The target is the calmodulin-A-like protein of Psyllidae.

Target sequence: MVSLSGKLTLDEEQITEWKEAFALFDKNGSGKIVSKYVGTVMRAIGRNPTEQELEDLLKEVDPDDVGSVDFESFLKLMANHIPNVDSTAELLEAFQVFDKDGVGYISSVELKHILTNLGEKLSDQEVDELIGLADENNTGHVRYEEFAKVMTLA

Starting minibinder sequence: SRRRRQVYFKLLFHRLKRFFEEDGLSVEELERIVEFYRRKYPDILSDEDFDELLEAVREYAEERERQ

The predicted pose of the binder on its target:
């Protein structure tokens, strides 16, 4: 399927992936999940909605607050949640702020600051471990383009 | 590539720990998520890495429940 940033053109493979993730929480095969699991499914897929974004999205697809969401509604919710621009690009933009000369490296200190602002809320120890893996030779610098792809499962 | 797999392992484990702590998922639900990742991302981690991830999740949940 073509690489798309629009919410109107989802490929079949992506829809299948989302359906499998949705099904993890569809007890009895009813085609519905409890609304409290919607954020969990989104995060399992690699999305990171804020609580406010999730609340707003749920109001659109479950306006009567029934408390459950079927897959069709979940698909609409996923299509309405921007970023369909993947988080790799957002992370690269953040790293590029610190790489004014475009050399492709970021200091480990700056990397740690960016990582502590990720929605995953990594602890300082977890960040130090990731940086240690990325800066194997302890140069104090990390090649961030590949690191961003790894961080976002791209 | 080995370094890359180690990073993926730590990120997935971190995500699974958050599911346990913040979303209140059971160990069985976490195991289903790991199996979902194994099916969807066979080139990210080896089968041995996913087996290790399952064991890490089980040990983490067991240790936390004893508290």
């Amino acid at each position: 399927m073509v690489s798309l940033s629009g919410k109107l053109t989802l490929d079949e493979e992506q829809i299948t992936e989302w359906k499998e993730a949705f099904a993890l929480f569809d007890k009895n095969g009813s085609g519905k999940i409890v609304s409290k699991y919607v954020g969990t499914v989104m995060r399992a897929i690699g999305r990171n909605p804020t609580e406010q974004e999730l609340e707003d999205l749920l109001k659109e697809v479950d306006p009567d607050d029934v408390g459950s969401v079927d897959f069709e509604s979940f698909l609409k919710l996923m299509a309405n949640h921007i970023p369909n621009v993947d988080s790799t690009a957002e992370l690269l933009e953040a790293f590029q702020v610190f790489d004014k000369d475009g050399v492709g490296y970021i200091s480990s200190v700056e990397l740690k600051h960016i990582l502590t602002n990720l929605g995953e809320k990594l602890s300082d120890q977890e960040v130090d471990e990731l940086i240690g893996l990325a800066d194997e030779n302890n140069t104090g610098h990390v090649r961030y383009e590949e690191f961003a792809k790894v961080m976002t499962l791209a | 590539s080995r370094r890359r797999r180690q990073v993926y392992f730590k990120l997935l484990f971190h995500r699974l720990k958050r599911f346990f702590e913040e979303d209140g998922l059971s160990v069985e639900e976490l195991e289903r998520i790991v199996e979902f990742y194994r099916r969807k991302y066979p080139d990210i981690l080896s089968d041995e890495d996913f087996d290790e991830l399952l064991e890490a999740v089980r040990e983490y949940a067991e240790e936390r429940e004893r508290q």

Nothing here is measured: all structures and effects on binding are a model's predictions.

The first mutant changes tyrosine 8 to glutamate and leucine 11 to lysine, both in the binder's first helix, and is predicted to gain affinity. Tyr8 lies against target Val150 and Leu153, which Glu8 only grazes. Lys11 trades leucine's nonpolar contact with target Leu130 and Met151 for a hydrogen bond to the backbone of target Val150. An amine may suit the carbonyls near the end of that helix, though neither change is tested alone. This mutant becomes the parent.

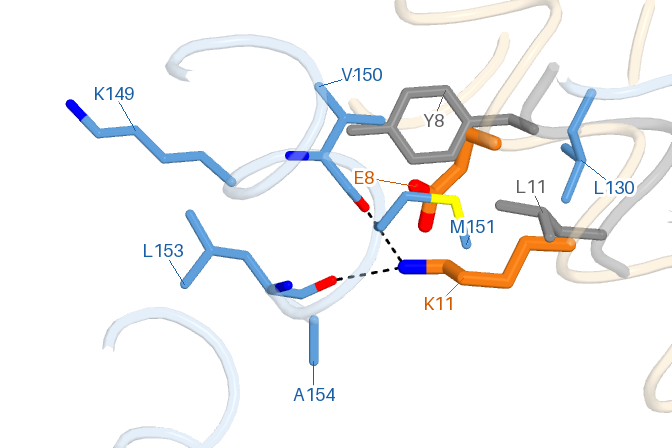
Leucine 11 to lysine and tyrosine 8 to glutamate near target Leu130, Val150, Met151 and Leu153, with old side chains gray, new ones orange and target residues blue. Throughout, dashed lines are the polar contacts of just the one model drawn; a bond that most other predictions lack is treated as absent in the text.

Glutamine 6 to methionine, phenylalanine 19 to tryptophan and glutamate 29 to threonine together fall far below the parent in predicted binding. In the parent, Gln6 touches target Leu133, Phe19 covers target Thr40, Arg43 and Ala44, and Glu29, in the second helix, pairs with target Lys27. The mutant cannot be placed reliably, so crowding by tryptophan is only a conjecture.

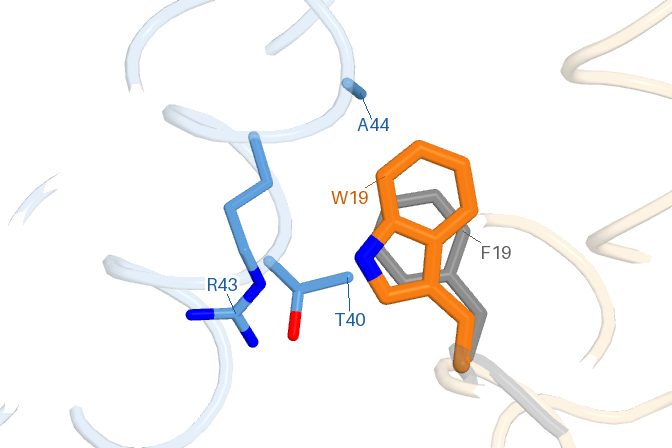
Phenylalanine 19 to tryptophan, laid onto the parent's pose, beside target Thr40, Arg43 and Ala44.

For lysine 10 to arginine with arginine 39 to tyrosine, the expectation is a loss in affinity. Binder Lys10 and Arg39 form salt bridges with target Glu129 and Glu20, respectively, and Lys10 also meets target Leu133. Neither replacement holds a stable contact, suggesting a cost from losing these interactions on both helices.

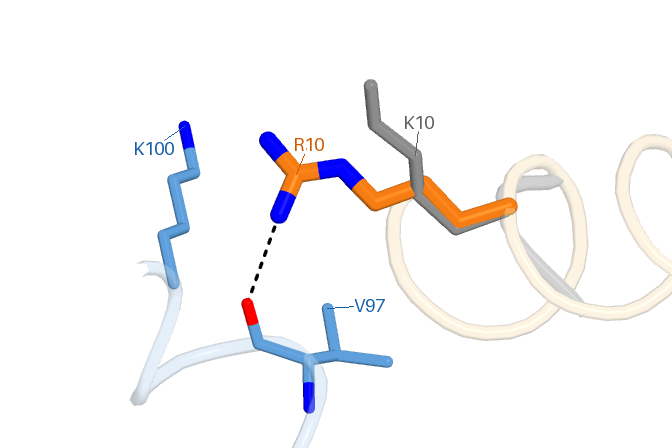
Lysine 10 to arginine, with the parent laid onto the new pose, shown with target Val97 and Lys100.

In silico, glutamate 8 to leucine improves affinity over the parent. Glu8 skims target Val150 and Leu153, and Leu8 only brushes Val150, so direct contacts explain little. Removing a charge beside a nonpolar patch may help, as may leucine's preference for helices. Leu8 is carried forward.

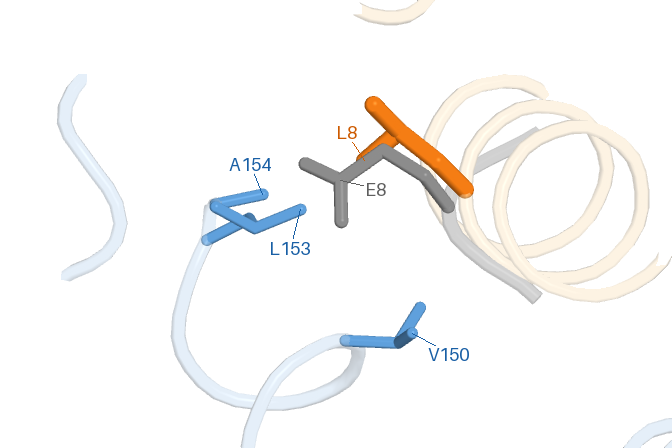
Glutamate 8 to leucine near target Val150, Leu153 and Ala154.

Arginine 15 to lysine with tyrosine 37 to tryptophan is expected to make no real difference to binding. Lys15 hydrogen-bonds to the backbone of target Arg43 and Ala154 instead of Ala44, while Trp37, in the second helix, retains tyrosine's bond to the Ala44 backbone. Both remain hydrogen-bond donors, which may explain the tolerance. The parent is kept.

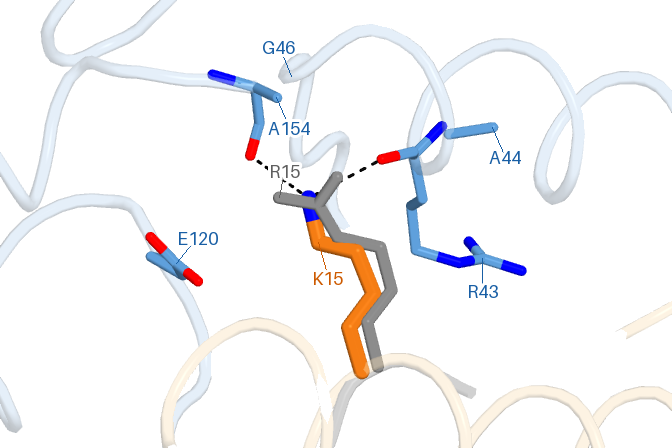
Arginine 15 to lysine among target Arg43, Ala44, Gly46, Glu120 and Ala154.

The mutant with arginine 15 to isoleucine and aspartate 23 to valine is predicted to lose much of its affinity. Arg15 bonds to the backbone of target Ala44, and Asp23, at the end of the first helix, hydrogen-bonds to target Thr40 and pairs with target Arg43. Neither nonpolar replacement can make such bonds, and no dependable pose emerges.

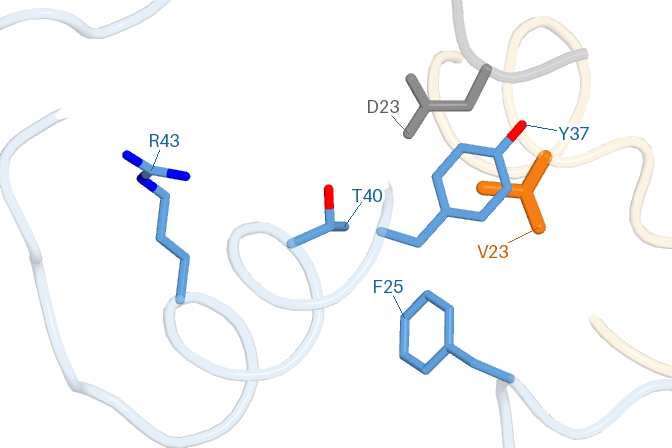
Aspartate 23 to valine near target Phe25, Tyr37, Thr40 and Arg43.

Phenylalanine 19 to histidine, on its own, greatly underperforms the parent in modelled binding. His19 meets the same target residues as Phe19 (Thr40, Arg43 and Ala44), so its contacts do not account for the drop. Burying a polar ring against Ala44 may be costly.

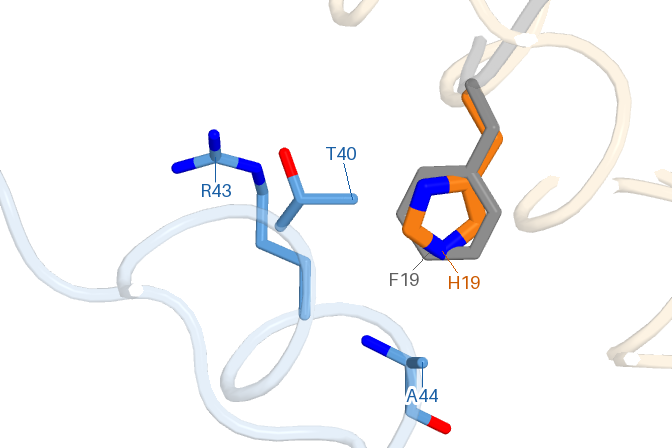
Phenylalanine 19 to histidine against target Thr40, Arg43 and Ala44.

For lysine 10 to histidine, the prediction is essentially unchanged affinity. Both side chains rest on target Leu133, and in this parent Lys10 has no salt bridge to lose. A positive charge therefore seems dispensable here, although the parent retains lysine.

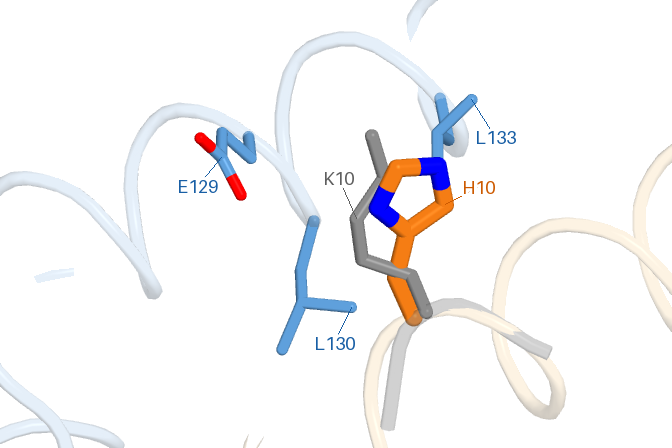
Lysine 10 to histidine beside target Glu129, Leu130 and Leu133.

Computed affinity rises with valine 7 to leucine and phenylalanine 19 to leucine. Val7 touches target Leu133 and Val150, whereas the longer Leu7 reaches target Leu130, Leu133 and Phe147, plausibly filling this hydrophobic pocket better. Leu19 gives up target Thr40 but keeps a nonpolar surface against target Arg43 and Ala44. Their contributions cannot be separated, and both pass into the new parent.

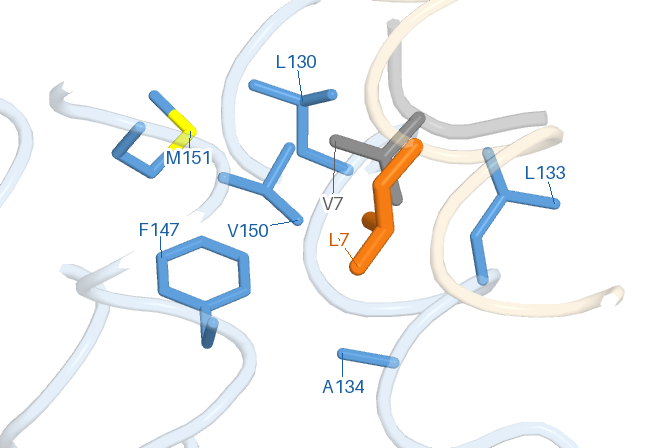
Valine 7 to leucine among target Leu130, Leu133, Ala134, Phe147, Val150 and Met151.

Leucine 8 to lysine, lysine 11 to arginine and aspartate 23 to asparagine are expected to impair binding severely. Lys8 presses on target Val150, putting a charge by a nonpolar surface. Arg11 contacts target Met151 and Leu153 but lacks lysine's bond to the Met151 backbone. Neutral Asn23 loses the hydrogen bond to target Thr40 and the salt bridge to target Arg43. Any of these could contribute.

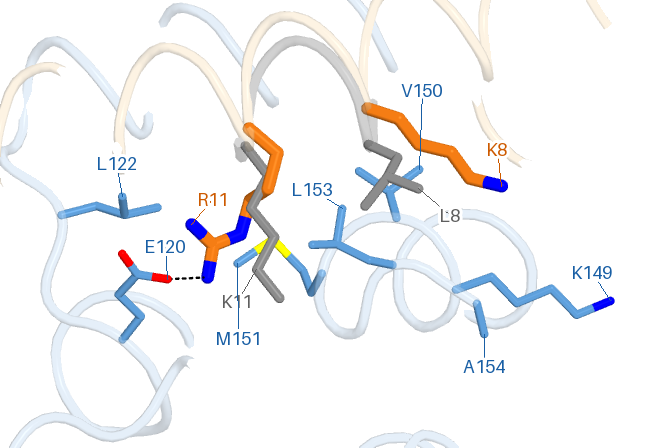
Lysine 11 to arginine and leucine 8 to lysine near target Val150, Met151, Leu153 and Ala154.

The mutant carrying aspartate 23 to tyrosine and phenylalanine 36 to isoleucine is predicted to bind far more weakly. Tyr23 hydrogen-bonds to target Arg43, but the salt bridge and the bond to target Thr40 disappear. In the second helix, Phe36 spans target Glu17, Glu20, Ala21 and Leu24, while the smaller Ile36 reaches only Glu20 and Ala21. Binder Arg15 also loses its hold on target Ala44 and Glu120.

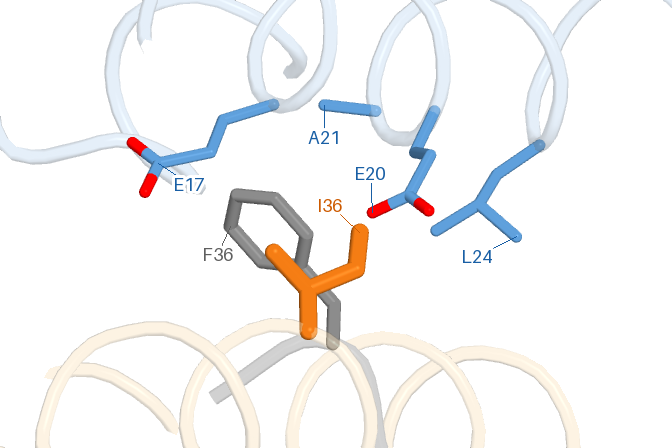
Phenylalanine 36 to isoleucine against target Glu17, Glu20, Ala21 and Leu24.

Arginine 15 to valine with arginine 18 to lysine falls short of the parent in modelled binding. Arg15 links the backbones of target Ala44 and Ala154 and pairs with target Glu120, while Arg18 bonds to the backbone of target Lys121 and pairs with target Glu126. Both replacements scarcely reach the target, suggesting that length and hydrogen bonding matter along this stretch of the first helix.

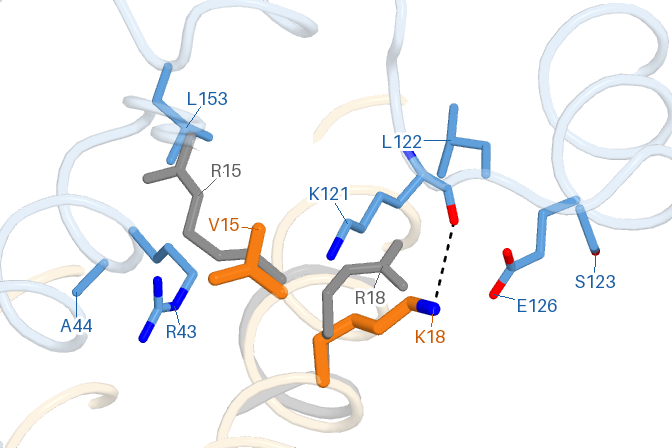
Arginine 15 to valine and arginine 18 to lysine near target Arg43, Ala44, Lys121 and Glu126.

With arginine 4 to phenylalanine and lysine 11 to arginine, the expected result is lower affinity. Phe4 spreads over target Glu146, Lys149, Val150 and Leu153 and bonds to Glu146 through its backbone, but forfeits arginine's salt bridge there. Arg11 touches target Leu130, Met151 and Ala154, again without the bond to the Met151 backbone. The broader packing apparently fails to repay these losses.

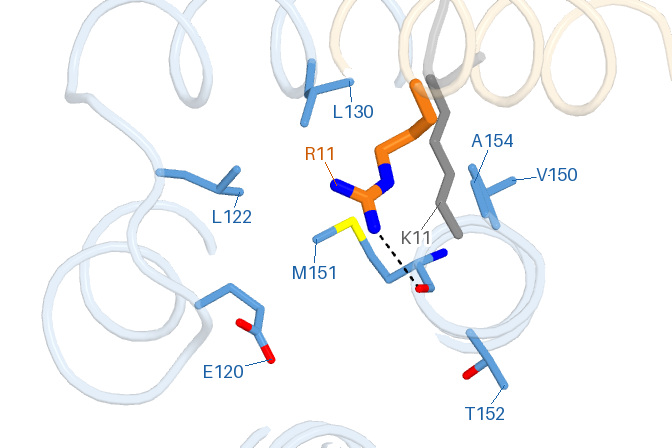
Lysine 11 to arginine near target Leu130, Val150, Met151 and Ala154.

In silico, glutamate 29 to methionine leaves affinity on par with the parent. Glu29 now makes only marginal contact with target Lys27, whereas Met29 settles on target Leu24 and Phe25. The added nonpolar contact brings no evident benefit, and the change is not retained.

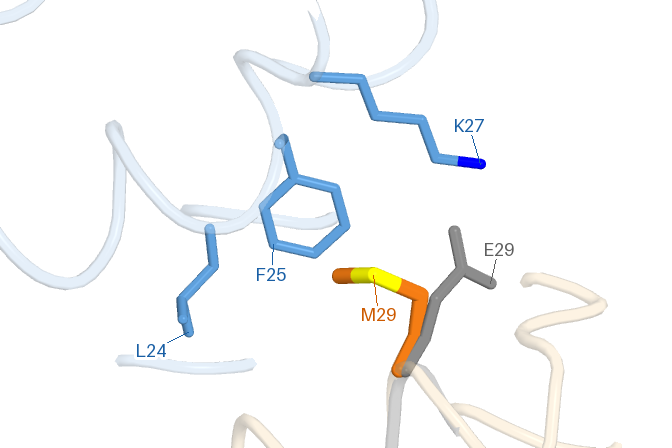
Glutamate 29 to methionine beside target Leu24, Phe25 and Lys27.

Leucine 7 to methionine, arginine 18 to threonine and lysine 40 to tyrosine are predicted to weaken binding sharply. Met7 keeps leucine's contacts and adds target Ala134 and Val150. The short Thr18 loses target Lys121 and Glu126, and Tyr40, ending the second helix, lies along target Thr16, Glu17 and Glu20 without lysine's salt bridge to Glu17. Removing positive charges that face an acidic surface is a plausible cause.

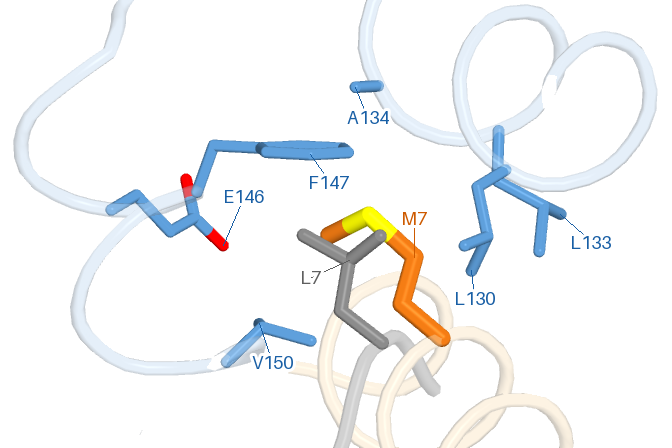
Leucine 7 to methionine among target Leu130, Leu133, Ala134, Phe147 and Val150.

The mutant with glutamine 6 to isoleucine, histidine 14 to isoleucine and tyrosine 41 to histidine is predicted to gain affinity. Ile6 offers target Leu133 a more hydrophobic partner. Ile14 stays against target Glu126 and exchanges a hydrogen bond to target Glu129 for contact with target Leu130. His41, in a binder loop, still touches target Ala154 and adds a hydrogen bond to target Glu17. Each could help, and all three are carried forward.

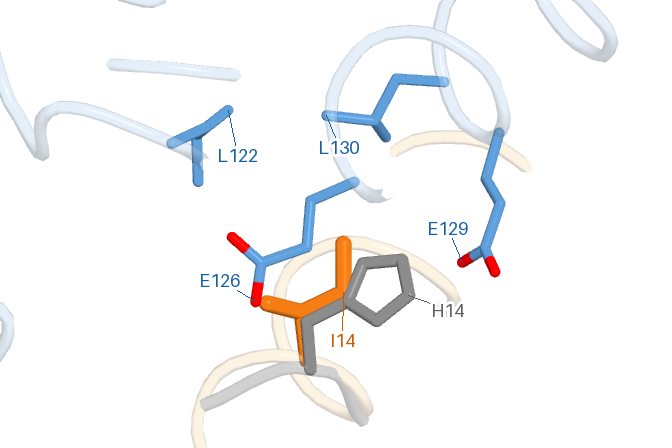
Histidine 14 to isoleucine among target Leu122, Glu126, Glu129 and Leu130.

Serine 1 to alanine, leucine 12 to glutamate and arginine 32 to glutamate together leave predicted binding far below the parent's. Ala1 lacks the serine's hydrogen bond to target Glu146, Glu12 loses a faint contact with target Ala154, and Glu32 withdraws from target Leu24. Binder Arg15 also loses its bonds to the target backbone. The added negative charge may be repelled by this acidic target.

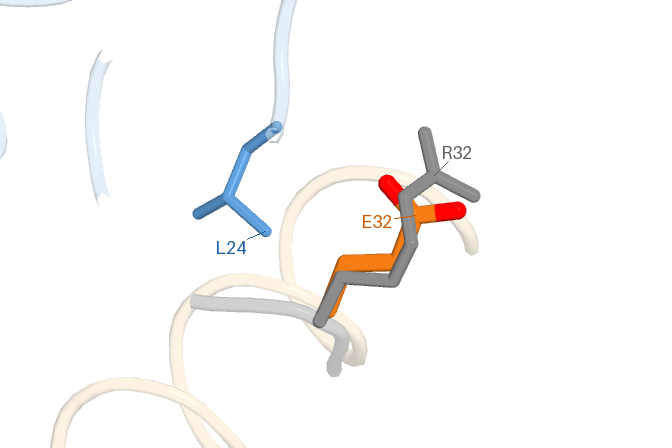
Arginine 32 to glutamate beside target Leu24.

The best design overall is thus the parent carrying Ile6, Leu7, Leu8, Lys11, Ile14, Leu19 and His41. Its interface is confidently modelled, and it is predicted to bind far better than the starting design.

Final sequence: SRRRRILLFKKLFIRLKRLFEEDGLSVEELERIVEFYRRKHPDILSDEDFDELLEAVREYAEERERQ

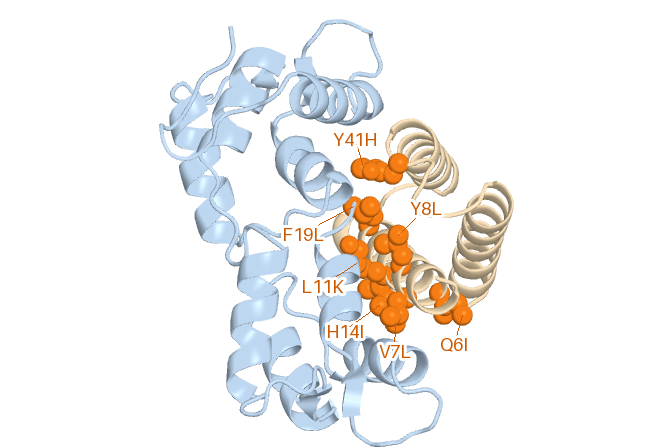
The final complex, with the target pale blue, the binder pale orange and side chains that differ from the start as orange spheres.

For this target, the predictions favor aliphatic side chains at binder positions 6, 7, 8 and 14, facing the surface formed by target Leu130, Leu133, Phe147 and Val150. They also favor leucine at binder position 19 against target Ala44, and retention of binder Phe36 over target Ala21 and Leu24. Around these, the preferred binder residues are polar: Lys11 bonding to the target's C-terminal backbone, arginine or lysine at 15 reaching the backbone near target Ala44 and Ala154, Arg18 pairing with target Glu126, and Asp23 engaging target Thr40 and Arg43. Binder Arg39, Lys40 and His41 complement target Glu17 and Glu20, while positions 10 and 29 tolerate histidine and methionine, respectively.

The predictions most clearly disfavor histidine at binder position 19. They also argue against replacing Asp23 or Arg18, placing branched nonpolar residues at 15 or arginine at 11, and adding acids at 12 and 32, although these inferences rest on combined changes.